User: The target is a DUF5318 domain-containing protein.

Target sequence: MSARSRTSLRGSAHGVHTGSTYSDVVRNQRQVVDYALQRRALLAEVYSGRVGTMDVCDASPYLLRAAKFHGQSTDSSCPVCRREALAQVSWVYGDELKHVAGSARAPDELDRMAGLFGEFTVYVVEVCRSCSWNHLVQSYVLGTGETQPRSRRTAGQ

Starting minibinder: QSRRETFKKQMEILKKEIDKIQDFIDYLKDEGIDLDDEEDRKYLESVEQMKQILQKQYNRLERLLQ

Co-folded model of the target and the binder:
């Protein structure tokens, strides 16, 4: 094993002048909620036999199709079957989205939407198309940051 | 901070979002779509699936807290 192999710094160690990746700046993800602790805890119950695989490998037919047609492949293997790489599907919701809310979106669509709407939430779900494992990965807020008027019926602004 | 507190906070976040999505589903059924139109029914199903994903996560957290 290389000496902690992951010692490379991207060059952002000292210059906090947003030396992060360009995509982070463009997307401007906010209010990130990470579900990794839950995932780890649930999988510990599965591996110990306290939770059956049938109880966690329960992706609906709809979610499996979304993963097939709108999902992004990842490098991570399914934590239950270990035979297939996970796909990630992103779902969007927000009041400004109107009739586009509640649908699965590809990364390039999310980038375009982030420039068009003031605020919406993205839910990222991982799915195994082989054994039907599925779990929420994270959620975050995207958008221009410009708030819609408080009410569409607010008169005299 | 304890694992239990983290799970409870995440359940609160999920519940708020589930409630908002349910309100949106109710809106779609009342006036937002034409239930006789197949594409509109498929859209409603997509929104319901998003709610179900969040509800499943909520239920999983609830189980872990037992």
């Amino acid at each position: 094993m290389s000496a902690r192999s992951r010692t490379s710094l991207r060059g952002s160690a000292h210059g906090v002048h947003t030396g992060s990746t360009y995509s982070d700046v463009v997307r401007n993800q906010r209010q990130v909620v990470d579900y990794a602790l839950q995932r780890r805890a649930l999988l510990a119950e599965v591996y110990s036999g306290r939770v059956g695989t049938m109880d966690v490998c329960d992706a609906s037919p709809y979610l499996l199709r979304a993963a097939k047609f709108h999902g992004q492949s990842t490098d991570s293997s399914c934590p239950v079957c270990r035979r297939e790489a996970l796909a990630q599907v992103s779902w969007v919701y927000g009041d400004e989205l109107k009739h586009v809310a509640g649908s699965a979106r590809a990364p390039d669509e999310l980038d375009r939407m982030a420039g068009l709407f003031g605020e919406f939430t993205v839910y990222v779900v991982e799915v195994c198309r082989s054994c039907s494992w599925n779990h929420l990965v994270q959620s975050y807020v995207l958008g221009t940051g410009e708030t819609q008027p408080r009410s569409r019926r607010t008169a005299g602004q | 901070q304890s694992r239990r507190e983290t799970f409870k906070k995440q359940m609160e976040i999920l519940k708020k979002e589930i409630d908002k999505i349910q309100d949106f589903i109710d809106y779609l059924k009342d006036e937002g779509i034409d239930l006789d139109d197949e594409e509109d029914r498929k859209y409603l199903e997509s929104v319901e699936q998003m709610k179900q994903i969040l509800q499943k996560q909520y239920n999983r957290l609830e189980r872990l807290l037992q």

Every structure here, and every gain, loss or lack of change, is computed rather than measured.

What happens with methionine in place of the binder's Glu45 and tyrosine in place of its Ile53?

Reply: Predicted binding is much weaker. Met45 loses contact with target Tyr62. Tyr53 still meets target Trp91 and Val125 and adds hydrogen bonds, but its ring may be too bulky there.

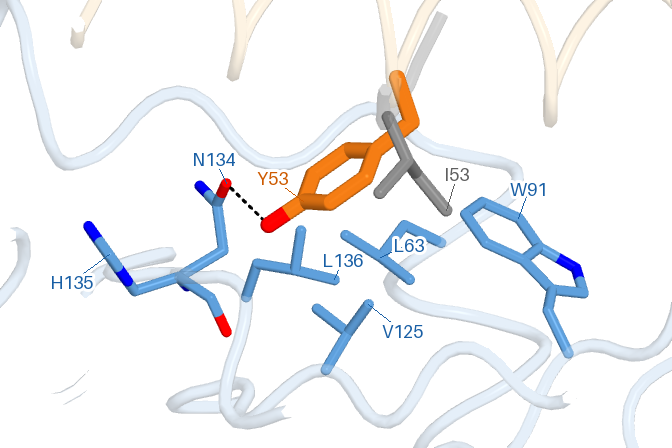
Tyrosine (orange) in place of Ile53 (gray), with target residues including Trp91, Val125 and Asn134 in blue. Only one of the repeated predictions is pictured each time, with dashes for its possible hydrogen bonds; the text counts only contacts that most of the models share.

User: And glutamine in place of Val47, with tyrosine in place of Leu64?

Reply: Predicted affinity decreases sharply. Gln47 adds a hydrogen bond to target Tyr93 but may crowd the loop around target Gly102, where valine sits. Tyr64 only grazes target Ala41, which leucine rests against.

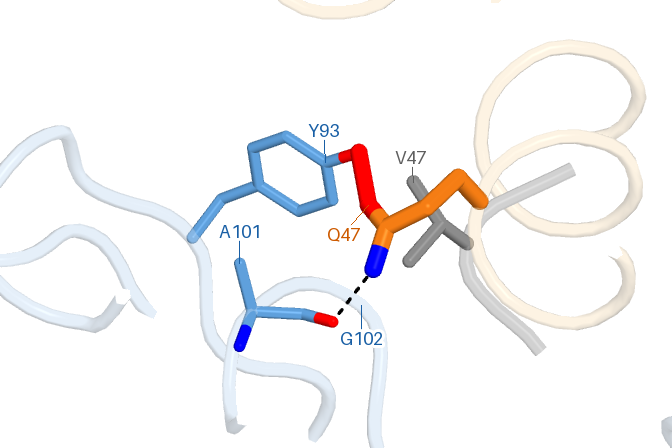
Glutamine in place of Val47, near target Tyr93 and Gly102.

User: Asparagine in place of Glu17 and glutamate in place of Lys42?

Reply: The modelled interaction gets weaker. The shorter Asn17 loses glutamate's hydrogen bond to target Tyr123, probably the larger cost, since Lys42 hardly reaches the target anyway.

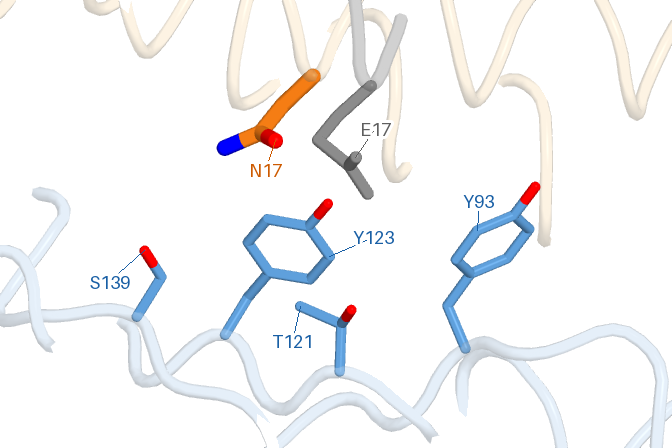
Asparagine in place of Glu17, near target Tyr123.

User: What about tryptophan in place of Leu54 and glutamate in place of Lys56?

Reply: The calculation strongly disfavors this variant. Lysine's salt bridge to target Asp58 disappears, and glutamate's like charge probably repels. Trp54 keeps leucine's contact with target Tyr123 and adds others, but the binder shifts.

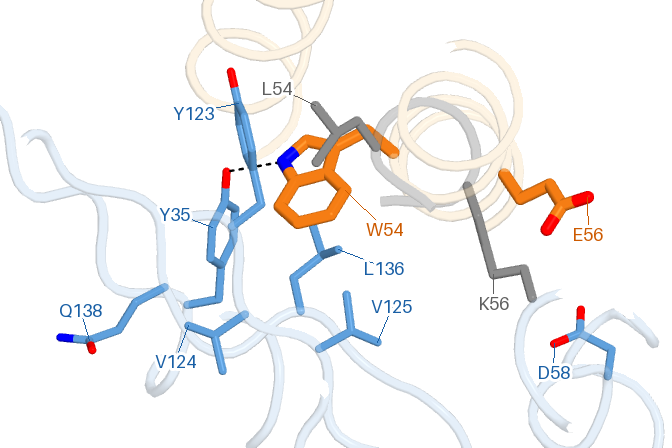
Tryptophan in place of Leu54 and glutamate in place of Lys56, near target Tyr123 and Asp58.

User: Asparagine in place of Lys56 and leucine in place of Arg60?

Reply: Predicted binding is far weaker. Both salt bridges to target Asp58 vanish and the binder moves, although Leu60 still meets target Leu42. That aspartate seems to need positive partners.

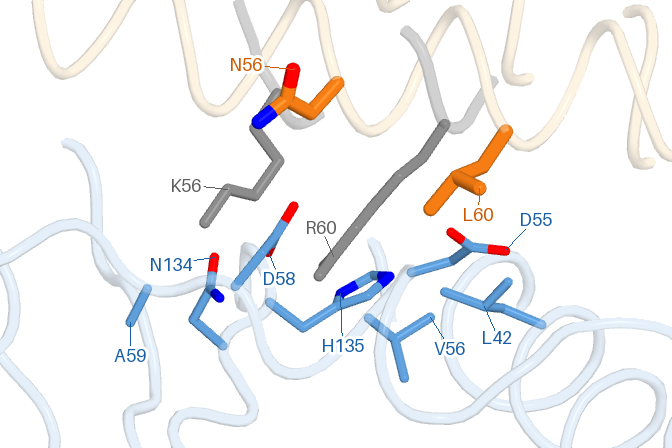
Leucine in place of Arg60 and asparagine in place of Lys56, near target Leu42 and Asp58.

User: Glutamate in place of Gln49 and serine in place of Gln57?

Reply: Predicted affinity increases, making this the running best. Glu49 keeps the hydrogen bond to target Ser60, perhaps accepting it better with a charge, and also reaches target Trp91. Ser57 trades hydrogen bonds with target His135 and Leu136 for one with Gln38. Either mutation could be responsible.

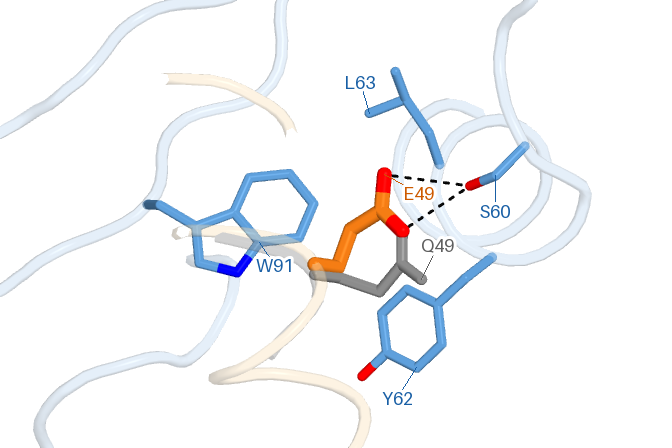
Glutamate in place of Gln49, near target Ser60, Tyr62 and Trp91.

User: On that background, valine in place of Ile21 and glutamine in place of Arg60?

Reply: Predicted binding is weaker. Val21 preserves the contact with target Tyr93, but neutral Gln60 gives up arginine's salt bridge and its hydrogen bonds to the target backbone at Val56 and Asn134.

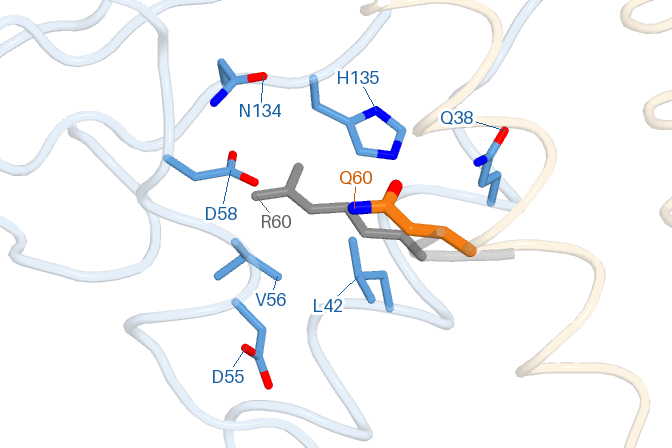
Glutamine in place of Arg60, near target Val56, Asp58 and Asn134.

User: How about methionine in place of Lys20 and glutamine in place of Met50?

Reply: This pair is disfavored by the calculation. Met20 retains its backbone hydrogen bond to target Tyr93. Gln50 loses methionine's packing against target Tyr93 and Tyr123, suggesting that this aromatic patch prefers a nonpolar partner.

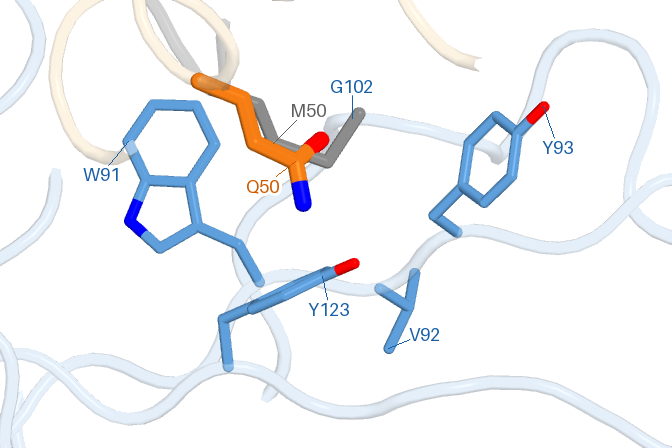
Glutamine in place of Met50, near target Trp91, Tyr93 and Tyr123.

User: Lysine in place of Ile21 and valine in place of Leu61?

Reply: The modelled interaction gets much weaker. Both keep their target partners, Tyr93 and Gln38 respectively, and Lys21 adds a hydrogen bond to target Tyr123. However, neighboring Glu17 and Lys20 on the binder lose contacts, and partly burying a charge may be costly.

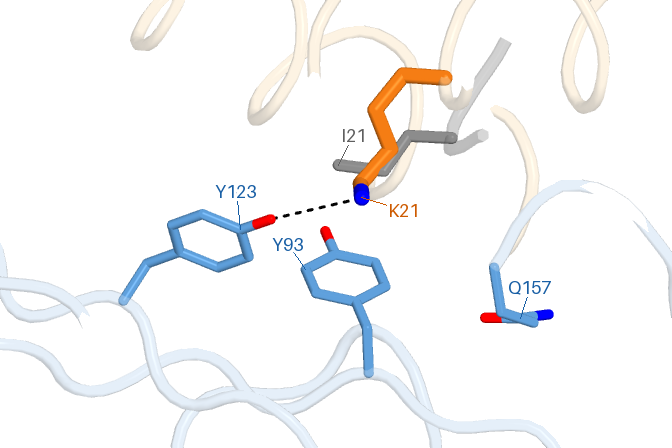
Lysine in place of Ile21, near target Tyr93 and Tyr123.

User: Aspartate in place of Val47 and phenylalanine in place of Leu54?

Reply: There is a large decrease in predicted affinity. Phe54 keeps leucine's partners, whereas Asp47 loses valine's packing and backbone hydrogen bond with target Gly102. A carboxylate probably suits that loop poorly.

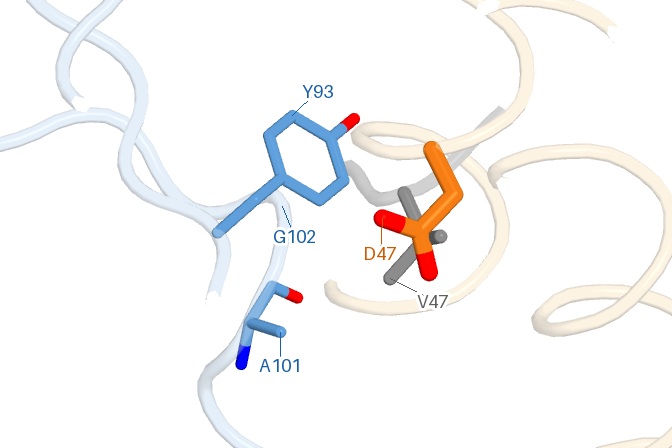
Aspartate in place of Val47, near target Ala101 and Gly102.

User: And methionine in place of Ile13, with valine in place of Arg63?

Reply: Predicted binding is about the same, so the running best stands. Met13 meets target Val33 as isoleucine does, and Val63, like arginine, only skims target Val51.

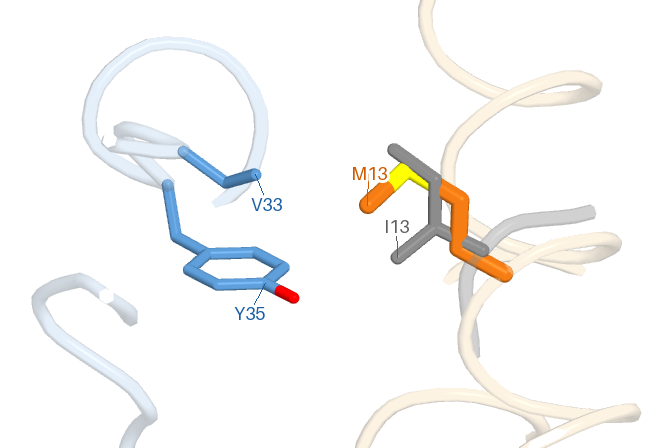
Methionine in place of Ile13, near target Val33 and Tyr35.

User: Tyrosine in place of both Thr6 and Ser46?

Reply: Predicted affinity decreases. Tyr6 stays against target Leu37. Tyr46 makes new contacts but sacrifices serine's hydrogen bonds to target Tyr62, Trp91 and Gly102, a network that may require a small residue.

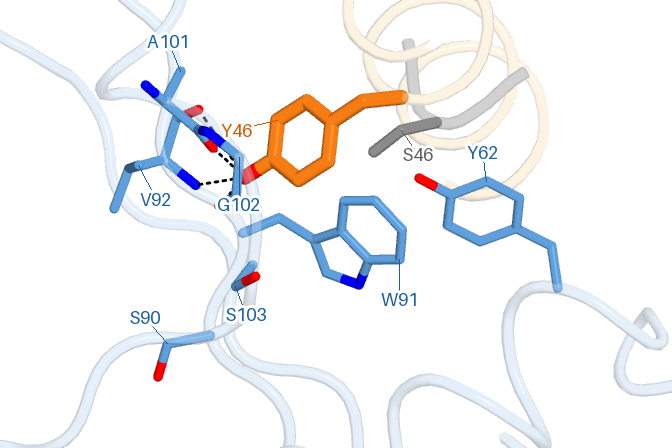
Tyrosine in place of Ser46, near target Tyr62, Trp91 and Gly102.

User: Leucine in place of Ile13 and serine in place of Val47?

Reply: This variant is heavily disfavored by the calculation. Leu13 still touches target Val33. Ser47 leaves target Gly102 for Tyr93, and binder Tyr43 loses its hydrogen bonds to target His99 and Ala101. Valine may help hold the binder against that loop.

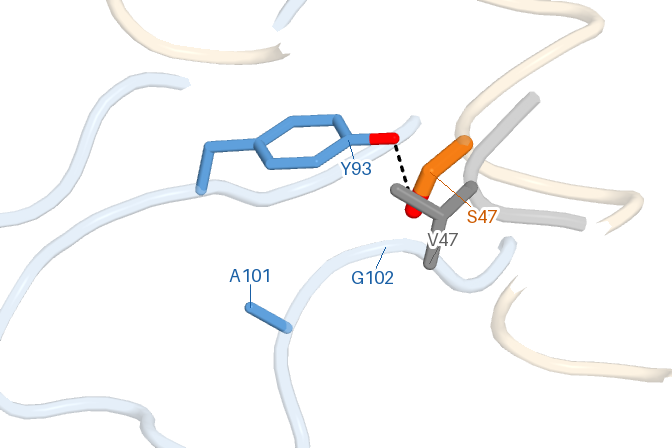
Serine in place of Val47, near target Tyr93 and Gly102.

User: What about tyrosine in place of Phe24 and phenylalanine in place of Arg60?

Reply: The modelled interaction gets far weaker. Tyr24 keeps its packing and adds a hydrogen bond to the backbone of target Lys98. Phe60 lies against target Ala41 and Leu42 but cannot supply arginine's charge or hydrogen bonds, the likelier cause.

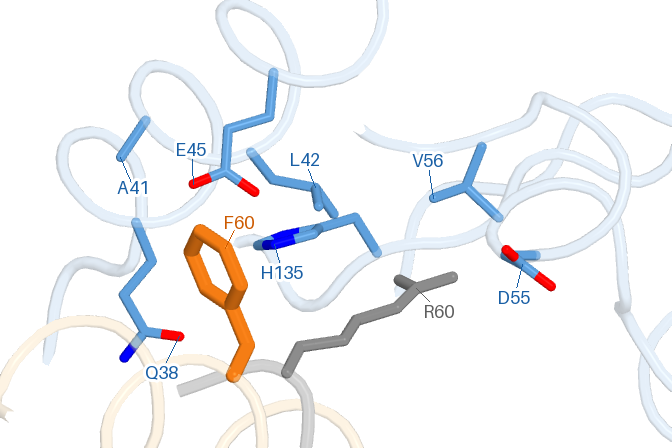
Phenylalanine in place of Arg60, near target Ala41 and Leu42.

User: Alanine in place of Leu14 and lysine in place of Glu49?

Reply: Predicted affinity decreases steeply. Little Ala14 no longer reaches target Tyr35, while Lys49 loses target Ser60 and Trp91, keeping only Tyr62. The two effects cannot be separated.

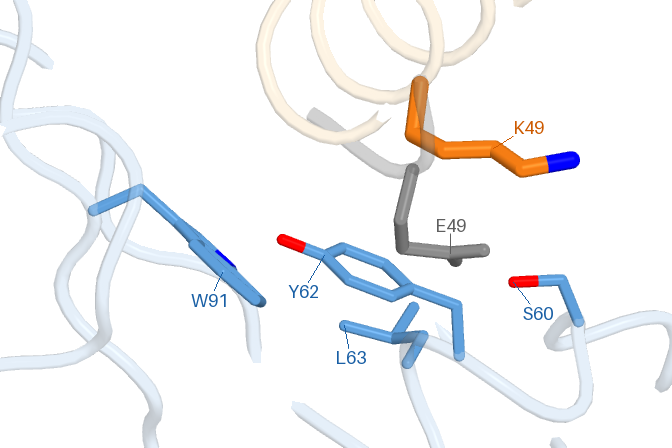
Lysine in place of Glu49, near target Ser60, Tyr62 and Trp91.

User: Leucine in place of Met50 and tyrosine in place of Arg63?

Reply: Predicted binding is stronger, and both mutations join the running best. Leu50 loses target Gly102 but keeps the nonpolar packing against Trp91, Tyr93 and Tyr123. Where arginine hardly makes contact, Tyr63 rests on target Val51 and hydrogen-bonds to target Glu45. That may explain the gain, though neither mutation is tested alone.

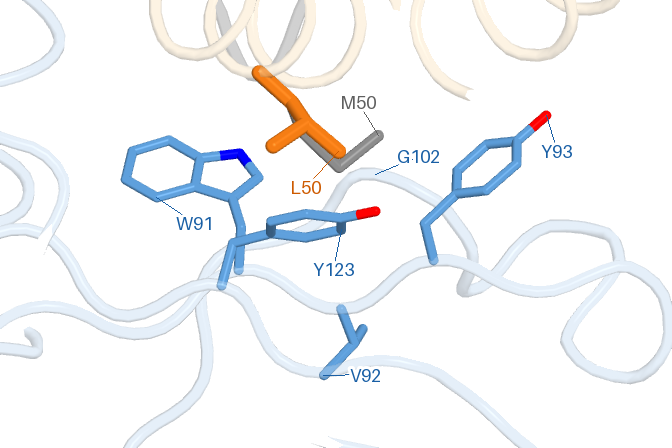
Leucine in place of Met50, near target Trp91, Tyr93 and Tyr123.

User: From there, tyrosine in place of Phe24 and isoleucine in place of Leu64?

Reply: Predicted affinity is essentially unchanged, so neither is kept. Tyr24 exchanges contact with target Ala101 for a hydrogen bond to the Lys98 backbone. Ile64 loses target Gln38 but retains Ala41 and Leu42.

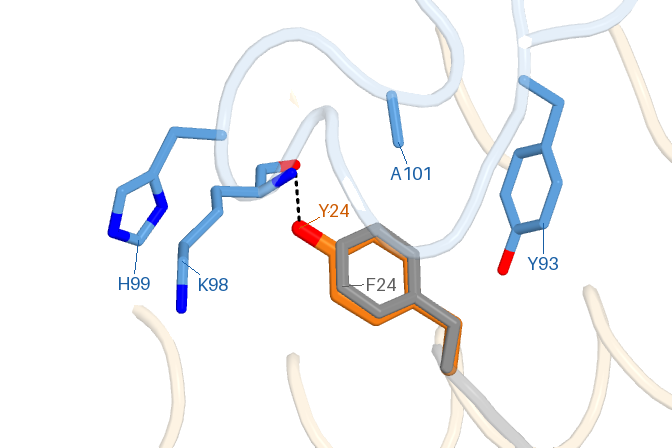
Tyrosine in place of Phe24, near target Tyr93, Lys98 and Ala101.

User: Which design is best overall?

Reply: It has glutamate in place of Gln49, leucine in place of Met50, serine in place of Gln57 and tyrosine in place of Arg63. Its interface is confidently modelled, and predicted binding is much stronger than at the start.

Final sequence: QSRRETFKKQMEILKKEIDKIQDFIDYLKDEGIDLDDEEDRKYLESVEELKQILQKSYNRLEYLLQ

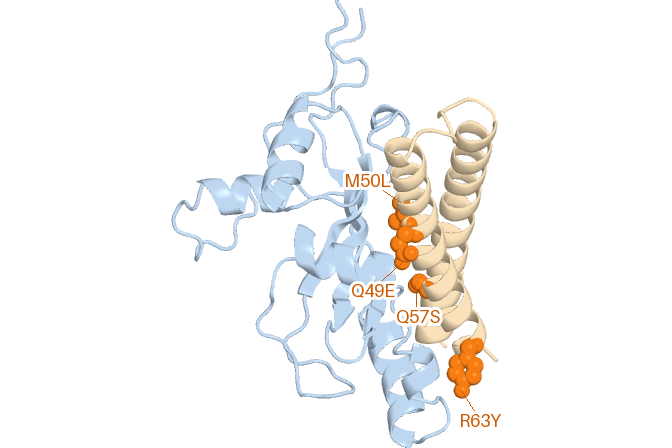
The final complex, with the target pale blue, the binder pale orange and the mutated side chains as orange spheres.

User: What does this target want from a binder?

Reply: The mutations come in pairs, so individual preferences are inferences. On the binder's second helix, the predictions favor positive Lys56 and Arg60 facing target Asp58, and medium-sized nonpolar residues at 50, 53 and 54 over the target's sheet. They also favor small, polar Ser46 and compact Val47 beside target Gly102, with binder Tyr43 bonding to the same loop. Glu49, Ser57 and Tyr63 supply hydrogen bonds to target Ser60, Gln38 and Glu45 respectively.

On the first helix, they favor nonpolar Leu14 and Ile21, an aromatic ring at 24 and hydrogen-bonding Glu17, all against target tyrosines.

They disfavor variants that remove the binder's positive charge at 56 or 60, put polar residues at 47 or 50, place lysine at 21 or 49, or introduce aromatic rings at 46, 53 or 54, even when new contacts appear.